# A minibinder against a pyridoxamine 5'-phosphate oxidase N-terminal domain-containing protein

An arginine stood in a loop of the target, a pyridoxamine 5'-phosphate oxidase N-terminal domain-containing protein, at the head of a run of basic residues. A 75-residue minibinder faced it with two helices. All structures and outcomes here were computed, and none was tested by experiment.

Target sequence: MGDQTNDHSDYTDSYEDVSKFVLSGDREATLLEKQTECTFMWTTSTGDPVGVIMNFVYLDGAFWVTCTRRRKRVPAVEARPRVSVAISSRGTDIGVSQAVTYKGDAEVLDDRATLDWFYPVLAAKVRPGDATKQAAFVAHLDSPGRMVIKITPDTRIGFDSEAMFANSPAGSTTTTV

Starting binder: SILDFINDVVEMLPDQSVNKVDRLADEYEASGETDNAILREILEELARLIKKFPSPFLDDKKKIIKEAIEELDKQ

That arginine was the target's Arg70, followed by Arg71, Lys72 and Arg73. Every substitution was made in the binder, on the best design so far, called the template.

## Asp26 to Tyr

Asp26, in the binder's second helix, formed a salt bridge with target Arg70 and hydrogen bonds to Ser143 and the Gly145 backbone. With Tyr there, the mutant was predicted to underperform the template. The ring merely rested on target Pro144, and losing the carboxylate's polar contacts probably outweighed new ones made by the first helix.

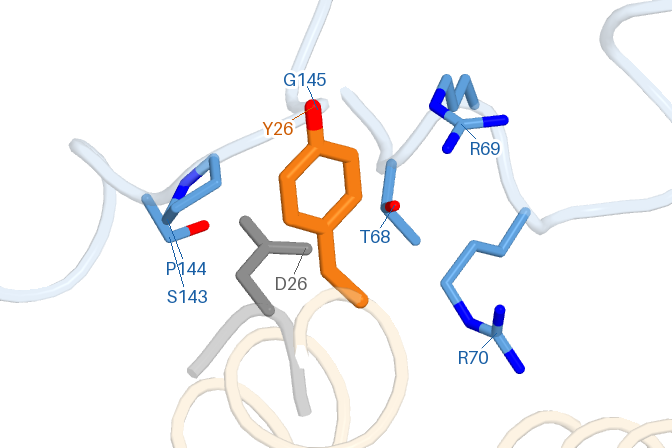
Asp26 to Tyr near target Arg70, Ser143, Pro144 and Gly145, with the old side chain gray, the new one orange and target residues blue. Dashes in these pictures mark polar contacts in a single prediction; the discussion ignores those that don't recur across predictions.

## Gln16 to Ser and Asp22 to Thr

In the second helix, Gln16 grazed target Glu37, Asn55, Arg127 and Phe137, while Asp22 paired with Arg70, Arg71 and Arg146. Carrying Ser and Thr, the binder was impaired in predicted binding. It had no reliable placement. Removing an acid from among arginines was a likely cause, though the substitutions were not separated.

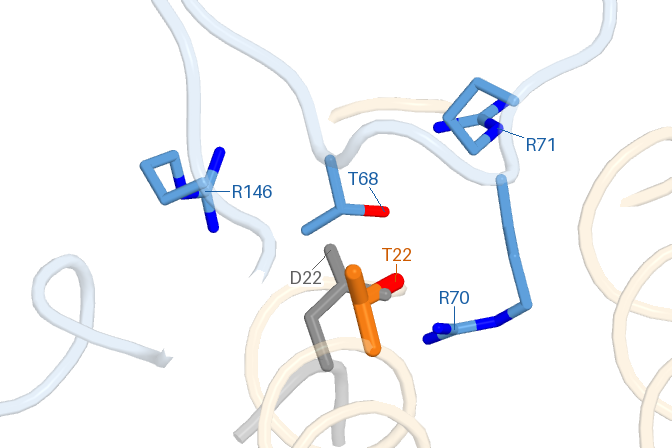
Asp22 to Thr beside target Thr68, Arg70, Arg71 and Arg146.

## Ala25 to Arg and Asp26 to Gln

Ala25 brushed target Arg70, next to the salt bridge from Asp26. Modelled with the target, this mutant seemed a far weaker binder. Its position was uncertain, perhaps because adding a positive charge and removing a negative one both disfavored the basic loop.

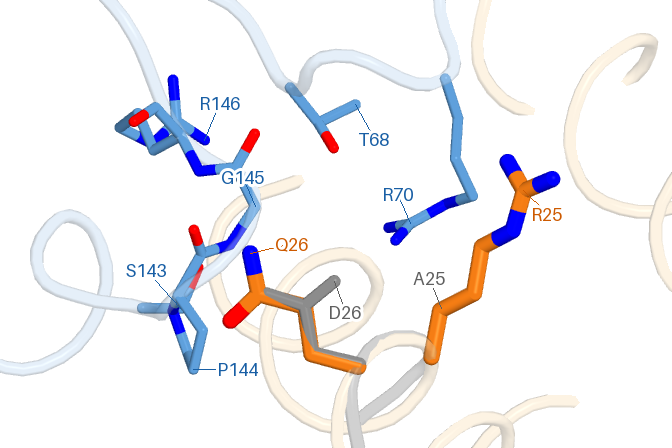
Ala25 to Arg and Asp26 to Gln, laid onto the template's pose, near target Arg70, Ser143 and Gly145.

## Glu11 to Leu and Asp26 to Glu

Glu11, in the first helix, lay against target Arg71, and Asp26 linked Arg70 to the loop around Ser143. With Leu and Glu in place, predicted binding was much worse. No dependable pose emerged. Keeping the charge at 26 was not enough here, but either the longer acid or the loss of Glu11 could have been responsible.

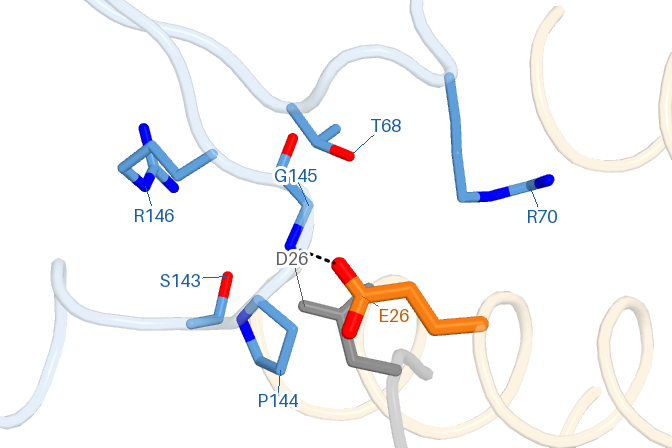
Asp26 to Glu near target Arg70, Ser143, Pro144 and Gly145.

## Ala25 to Asn and Glu29 to Asp

Both of these second-helix residues made only glancing contact with target Arg70. With the pair substituted, the binder was expected to fall short of the template. The model could not place it firmly. Asn and Asp favor helices less than Ala and Glu do, which may have mattered.

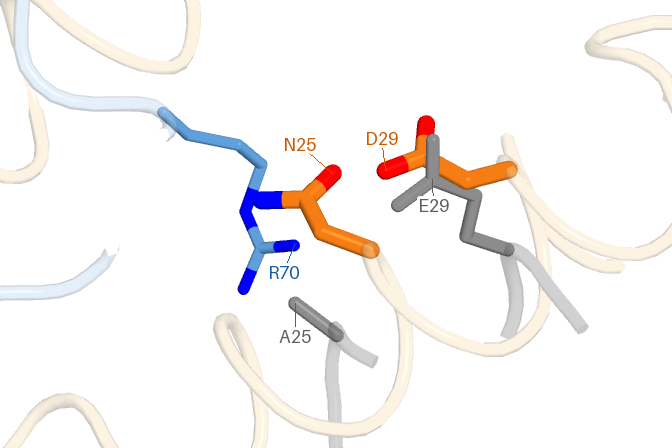
Ala25 to Asn and Glu29 to Asp beside target Arg70.

## Asp8 to Arg and Glu11 to Gln

In the first helix, Asp8 had no persistent partner and Glu11 leaned on target Arg71. Carrying Arg and Gln, the binder was severely impaired in computed binding. Its placement was unresolved, plausibly because the helix had become more positive opposite a basic surface.

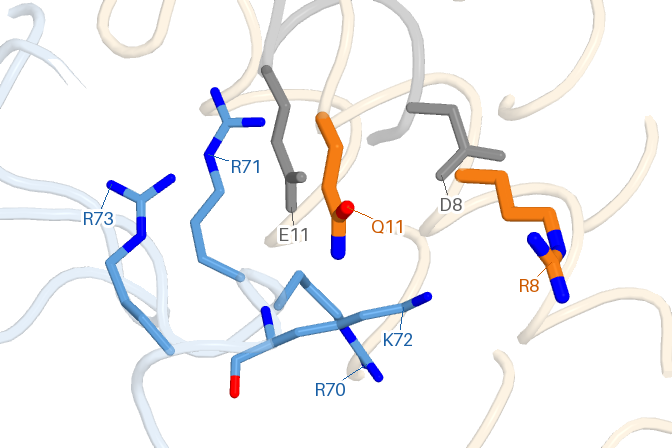
Asp8 to Arg and Glu11 to Gln facing target Arg70, Arg71, Lys72 and Arg73.

## Arg23 to Lys and Ala25 to Leu

Arg23, in the second helix, rested on target His140 and Ser143, while Ala25 skimmed Arg70. The modelled mutant appeared to be a stronger binder and became the template. Leu25 packed against Arg70, and Lys23 had no lasting contact. Binder Asp8 and Glu11 engaged target Lys72, although contacts with Arg71, Met54 and Arg146 were lost elsewhere. Neither substitution could be credited alone.

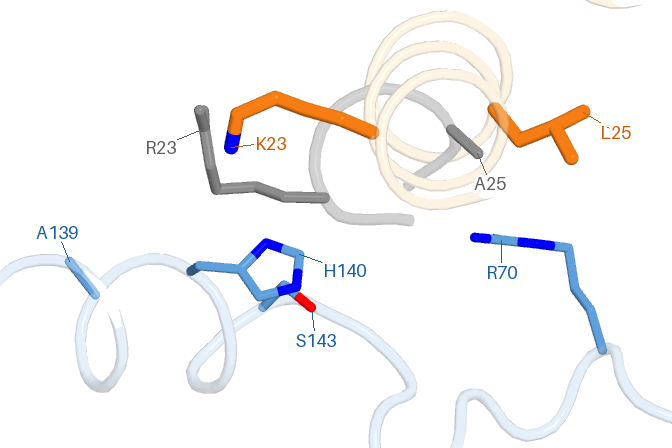
Arg23 to Lys and Ala25 to Leu with target Arg70, Ala139, His140 and Ser143.

## Asn7 to Asp

In the new template, Asn7 of the first helix only just reached target Arg70. With Asp in place, the binder was predicted to bind worse. The acid stayed at the margin of Arg70 without forming a salt bridge, and binder Asp22 gained packing on target Thr68. These contacts did not explain the decline.

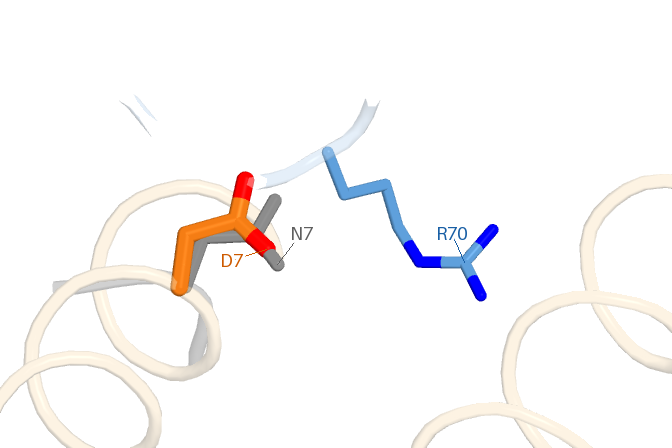
Asn7 to Asp beside target Arg70.

## Glu11 to His and Asp22 to Phe

Glu11 now touched target Arg71 and Lys72, hydrogen bonding to the latter's backbone, and Asp22 paired with Arg70 and Arg71. With His and Phe included, the binder was expected to trail the template badly. It found no trustworthy pose. Aromatic rings presumably could not replace acids against this positive patch.

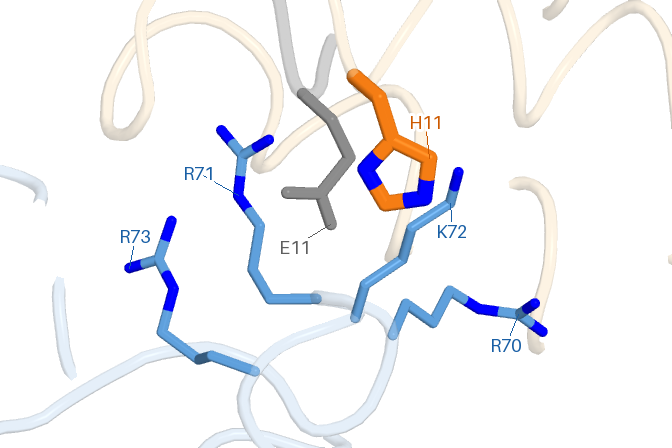
Glu11 to His near target Arg70, Arg71, Lys72 and Arg73.

## Asp8 to Leu and Asp26 to Gln

Asp8 formed a salt bridge with target Lys72, and Asp26 formed one with Arg70. Carrying neutral replacements, the binder was greatly impaired in predicted binding. Its position was poorly defined, consistent with a loss of charge pairing from both helices.

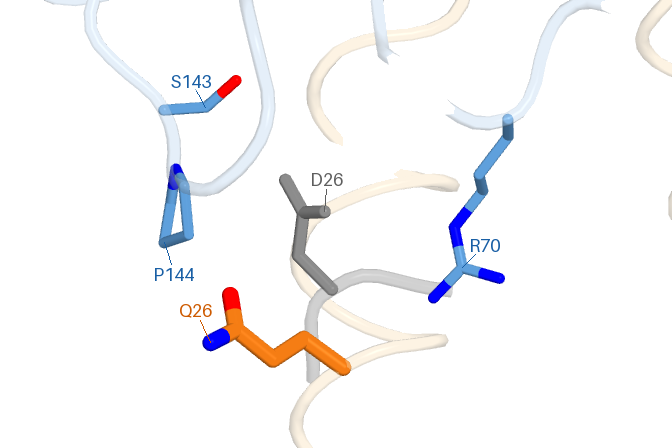
Asp26 to Gln near target Arg70, Ser143 and Pro144.

## Val10 to Glu

Val10, in the first helix, lightly touched target Arg71. Modelled in the complex, the Glu mutant seemed a much weaker binder. The pose shifted, so that the backbones of binder residues 10, 13 and 14 hydrogen bonded to Arg71, while Asp22 lost its salt bridge there and Asp15 lost one with target Arg73. The added acid apparently disturbed better pairings.

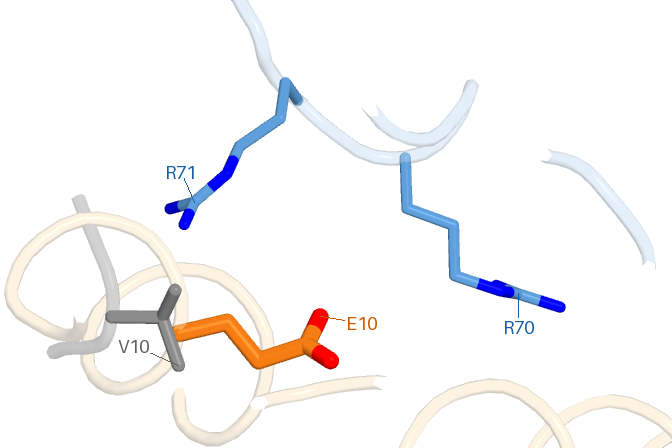
Val10 to Glu beside target Arg70 and Arg71.

## Gln16 to Val

Gln16 now sat at the fringe of target Glu37, Ile53 and Met54. With Val in place, computed binding was far worse. The binder moved, with Val16 packing on target Phe137 and its backbone bonding to His140, while Asp22 lost its backbone hydrogen bond to Arg70. The new hydrophobic contact may have favored a poorer overall fit.

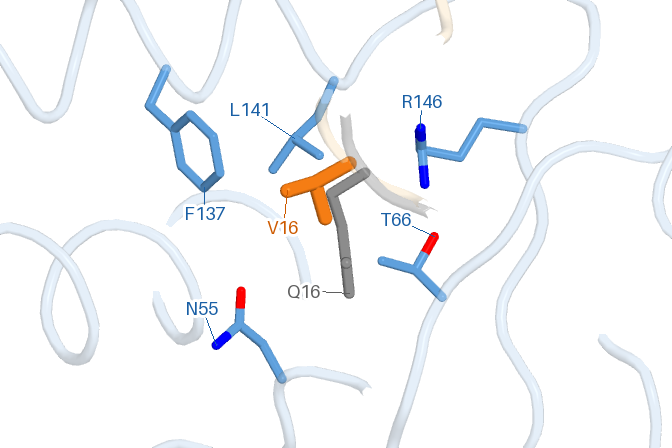
Gln16 to Val, with the old binder laid onto the new pose, near target Asn55, Phe137 and Leu141.

## Asp22 to Asn and Leu25 to Thr

Asp22 paired with target Arg70 and Arg71, and Leu25 lay along Arg70. With Asn and Thr included, the binder was predicted to fall well behind the template. No convincing pose remained. Asn kept the shape of Asp without its charge, a likely liability, though the β-branched Thr may also have unsettled the helix.

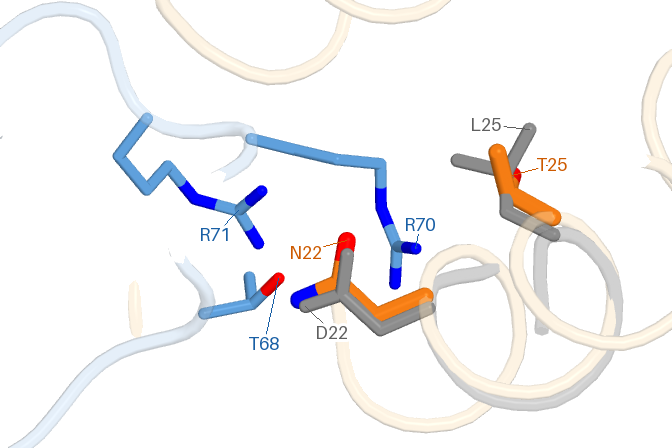
Asp22 to Asn and Leu25 to Thr, laid onto the template's pose, near target Thr68, Arg70 and Arg71.

## Val10 to Ala and Lys20 to Tyr

Val10 grazed target Arg71, and Lys20, in the second helix, had no stable partner. Carrying Ala and Tyr, the binder improved in predicted binding and became the template. Tyr20 packed on target His140, Ala10 stayed marginal, and Asp15 settled against target Val52 and Met54, although Asp22 lost its bonds to Arg70. Aromatic packing and the removal of a positive charge may have helped, but Ala10's share was unknown.

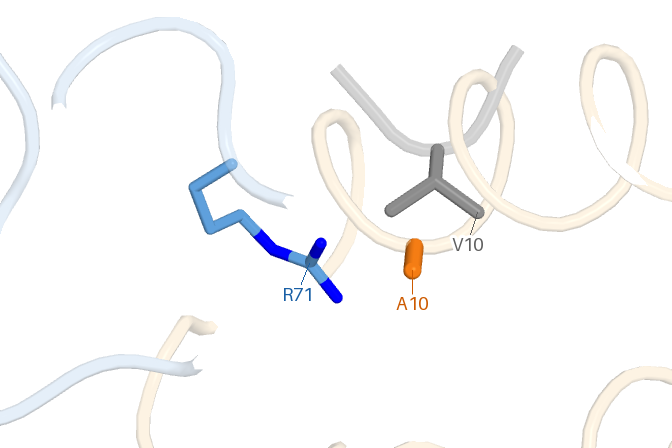
Val10 to Ala beside target Arg71.

## Asp15 to Glu and Asp26 to Met

Asp15, early in the second helix, touched target Val52 and Met54 and paired with Arg73. Asp26 bonded to target Arg70, Ser143 and Gly145. The modelled mutant looked a far weaker binder. It could not be placed with confidence. Met lacked the carboxylate for those bonds, and its effect could not be separated from that of Glu15.

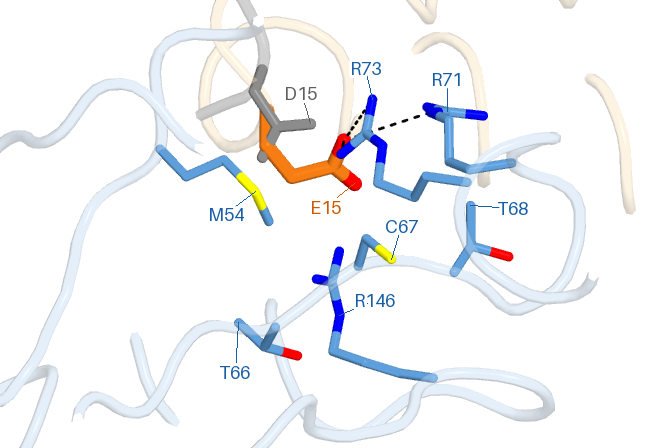
Asp15 to Glu among target Met54, Thr68, Arg71, Arg73 and Arg146.

## Glu11 to Asp

Glu11 packed on target Arg71 and Lys72 and hydrogen bonded to the Lys72 backbone. With Asp in place, the binder was predicted to bind much worse. The shorter side chain scarcely reached either residue, and second-helix packing on target Val52, Leu141 and Ser143 also lapsed. Because the charge was unchanged, reach was probably what mattered.

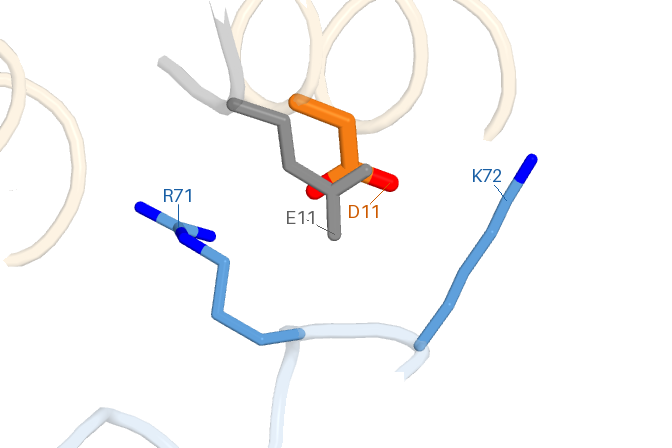
Glu11 to Asp beside target Arg71 and Lys72.

## Leu25 to Ala

Leu25 rested against target Arg70. With the original Ala restored, the binder was expected to outbind the template, and the substitution was kept. Ala25 hardly met Arg70, but binder Asn7 gained hydrogen bonds to Arg71 and the Arg70 backbone, and Asp22 regained its backbone bond to Arg70. Glu11 lost contact with Lys72. Less bulk may have let the loop seat better, suggesting that Leu25 had not driven the earlier gain, though the background had since changed.

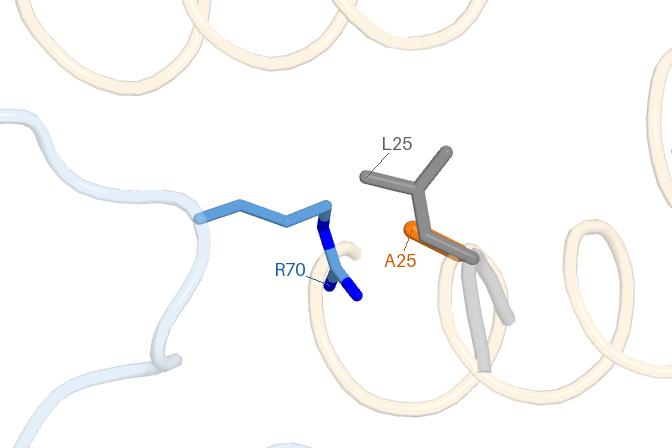
Leu25 to Ala beside target Arg70.

## What the target favored

This last mutant was the best design, with a confidently modelled interface and far better predicted binding than the start. It retained Val10 to Ala, Lys20 to Tyr and Arg23 to Lys.

Final binder: SILDFINDVAEMLPDQSVNYVDKLADEYEASGETDNAILREILEELARLIKKFPSPFLDDKKKIIKEAIEELDKQ

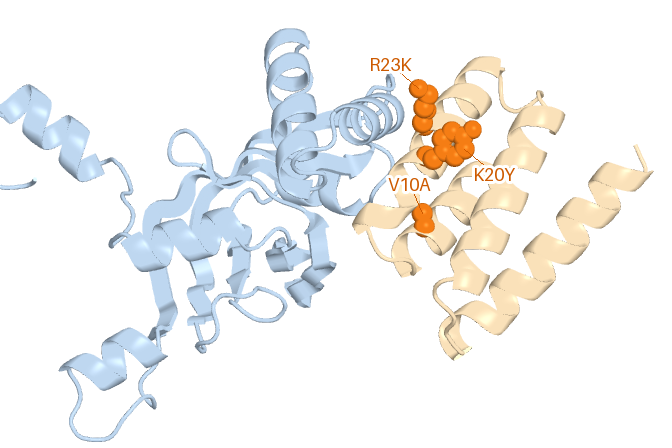
The final complex, with the target pale blue, the binder pale orange and side chains that differ from the start as orange spheres.

The predictions favored well-placed acids against the target's arginines. Binder Asp22 paired with Arg70, Arg71 and Arg146, and Asp26 joined Arg70 to Ser143 and the Gly145 backbone. Asp15 paired with Arg73, and Glu29 with Arg70. Of these acids, only Asp26 was substituted alone. Position 11 favored the length of Glu over Asp.

Neutral amides suited binder positions 7 and 16, where Asn bonded to target Arg70 and Arg71, and Gln to Glu37. Binder Asn19 bonded to target Arg146 and, with Tyr20 and Lys23, packed around His140. Small Ala was preferred at 25 and accommodated at 10.

The predictions argued against removing or resizing the interface acids, and against adding positive charge opposite the basic loop. They also disfavored extra acids at 7 or 10 and Val at 16, so neither an opposite charge nor a new hydrophobic contact was enough without a good fit.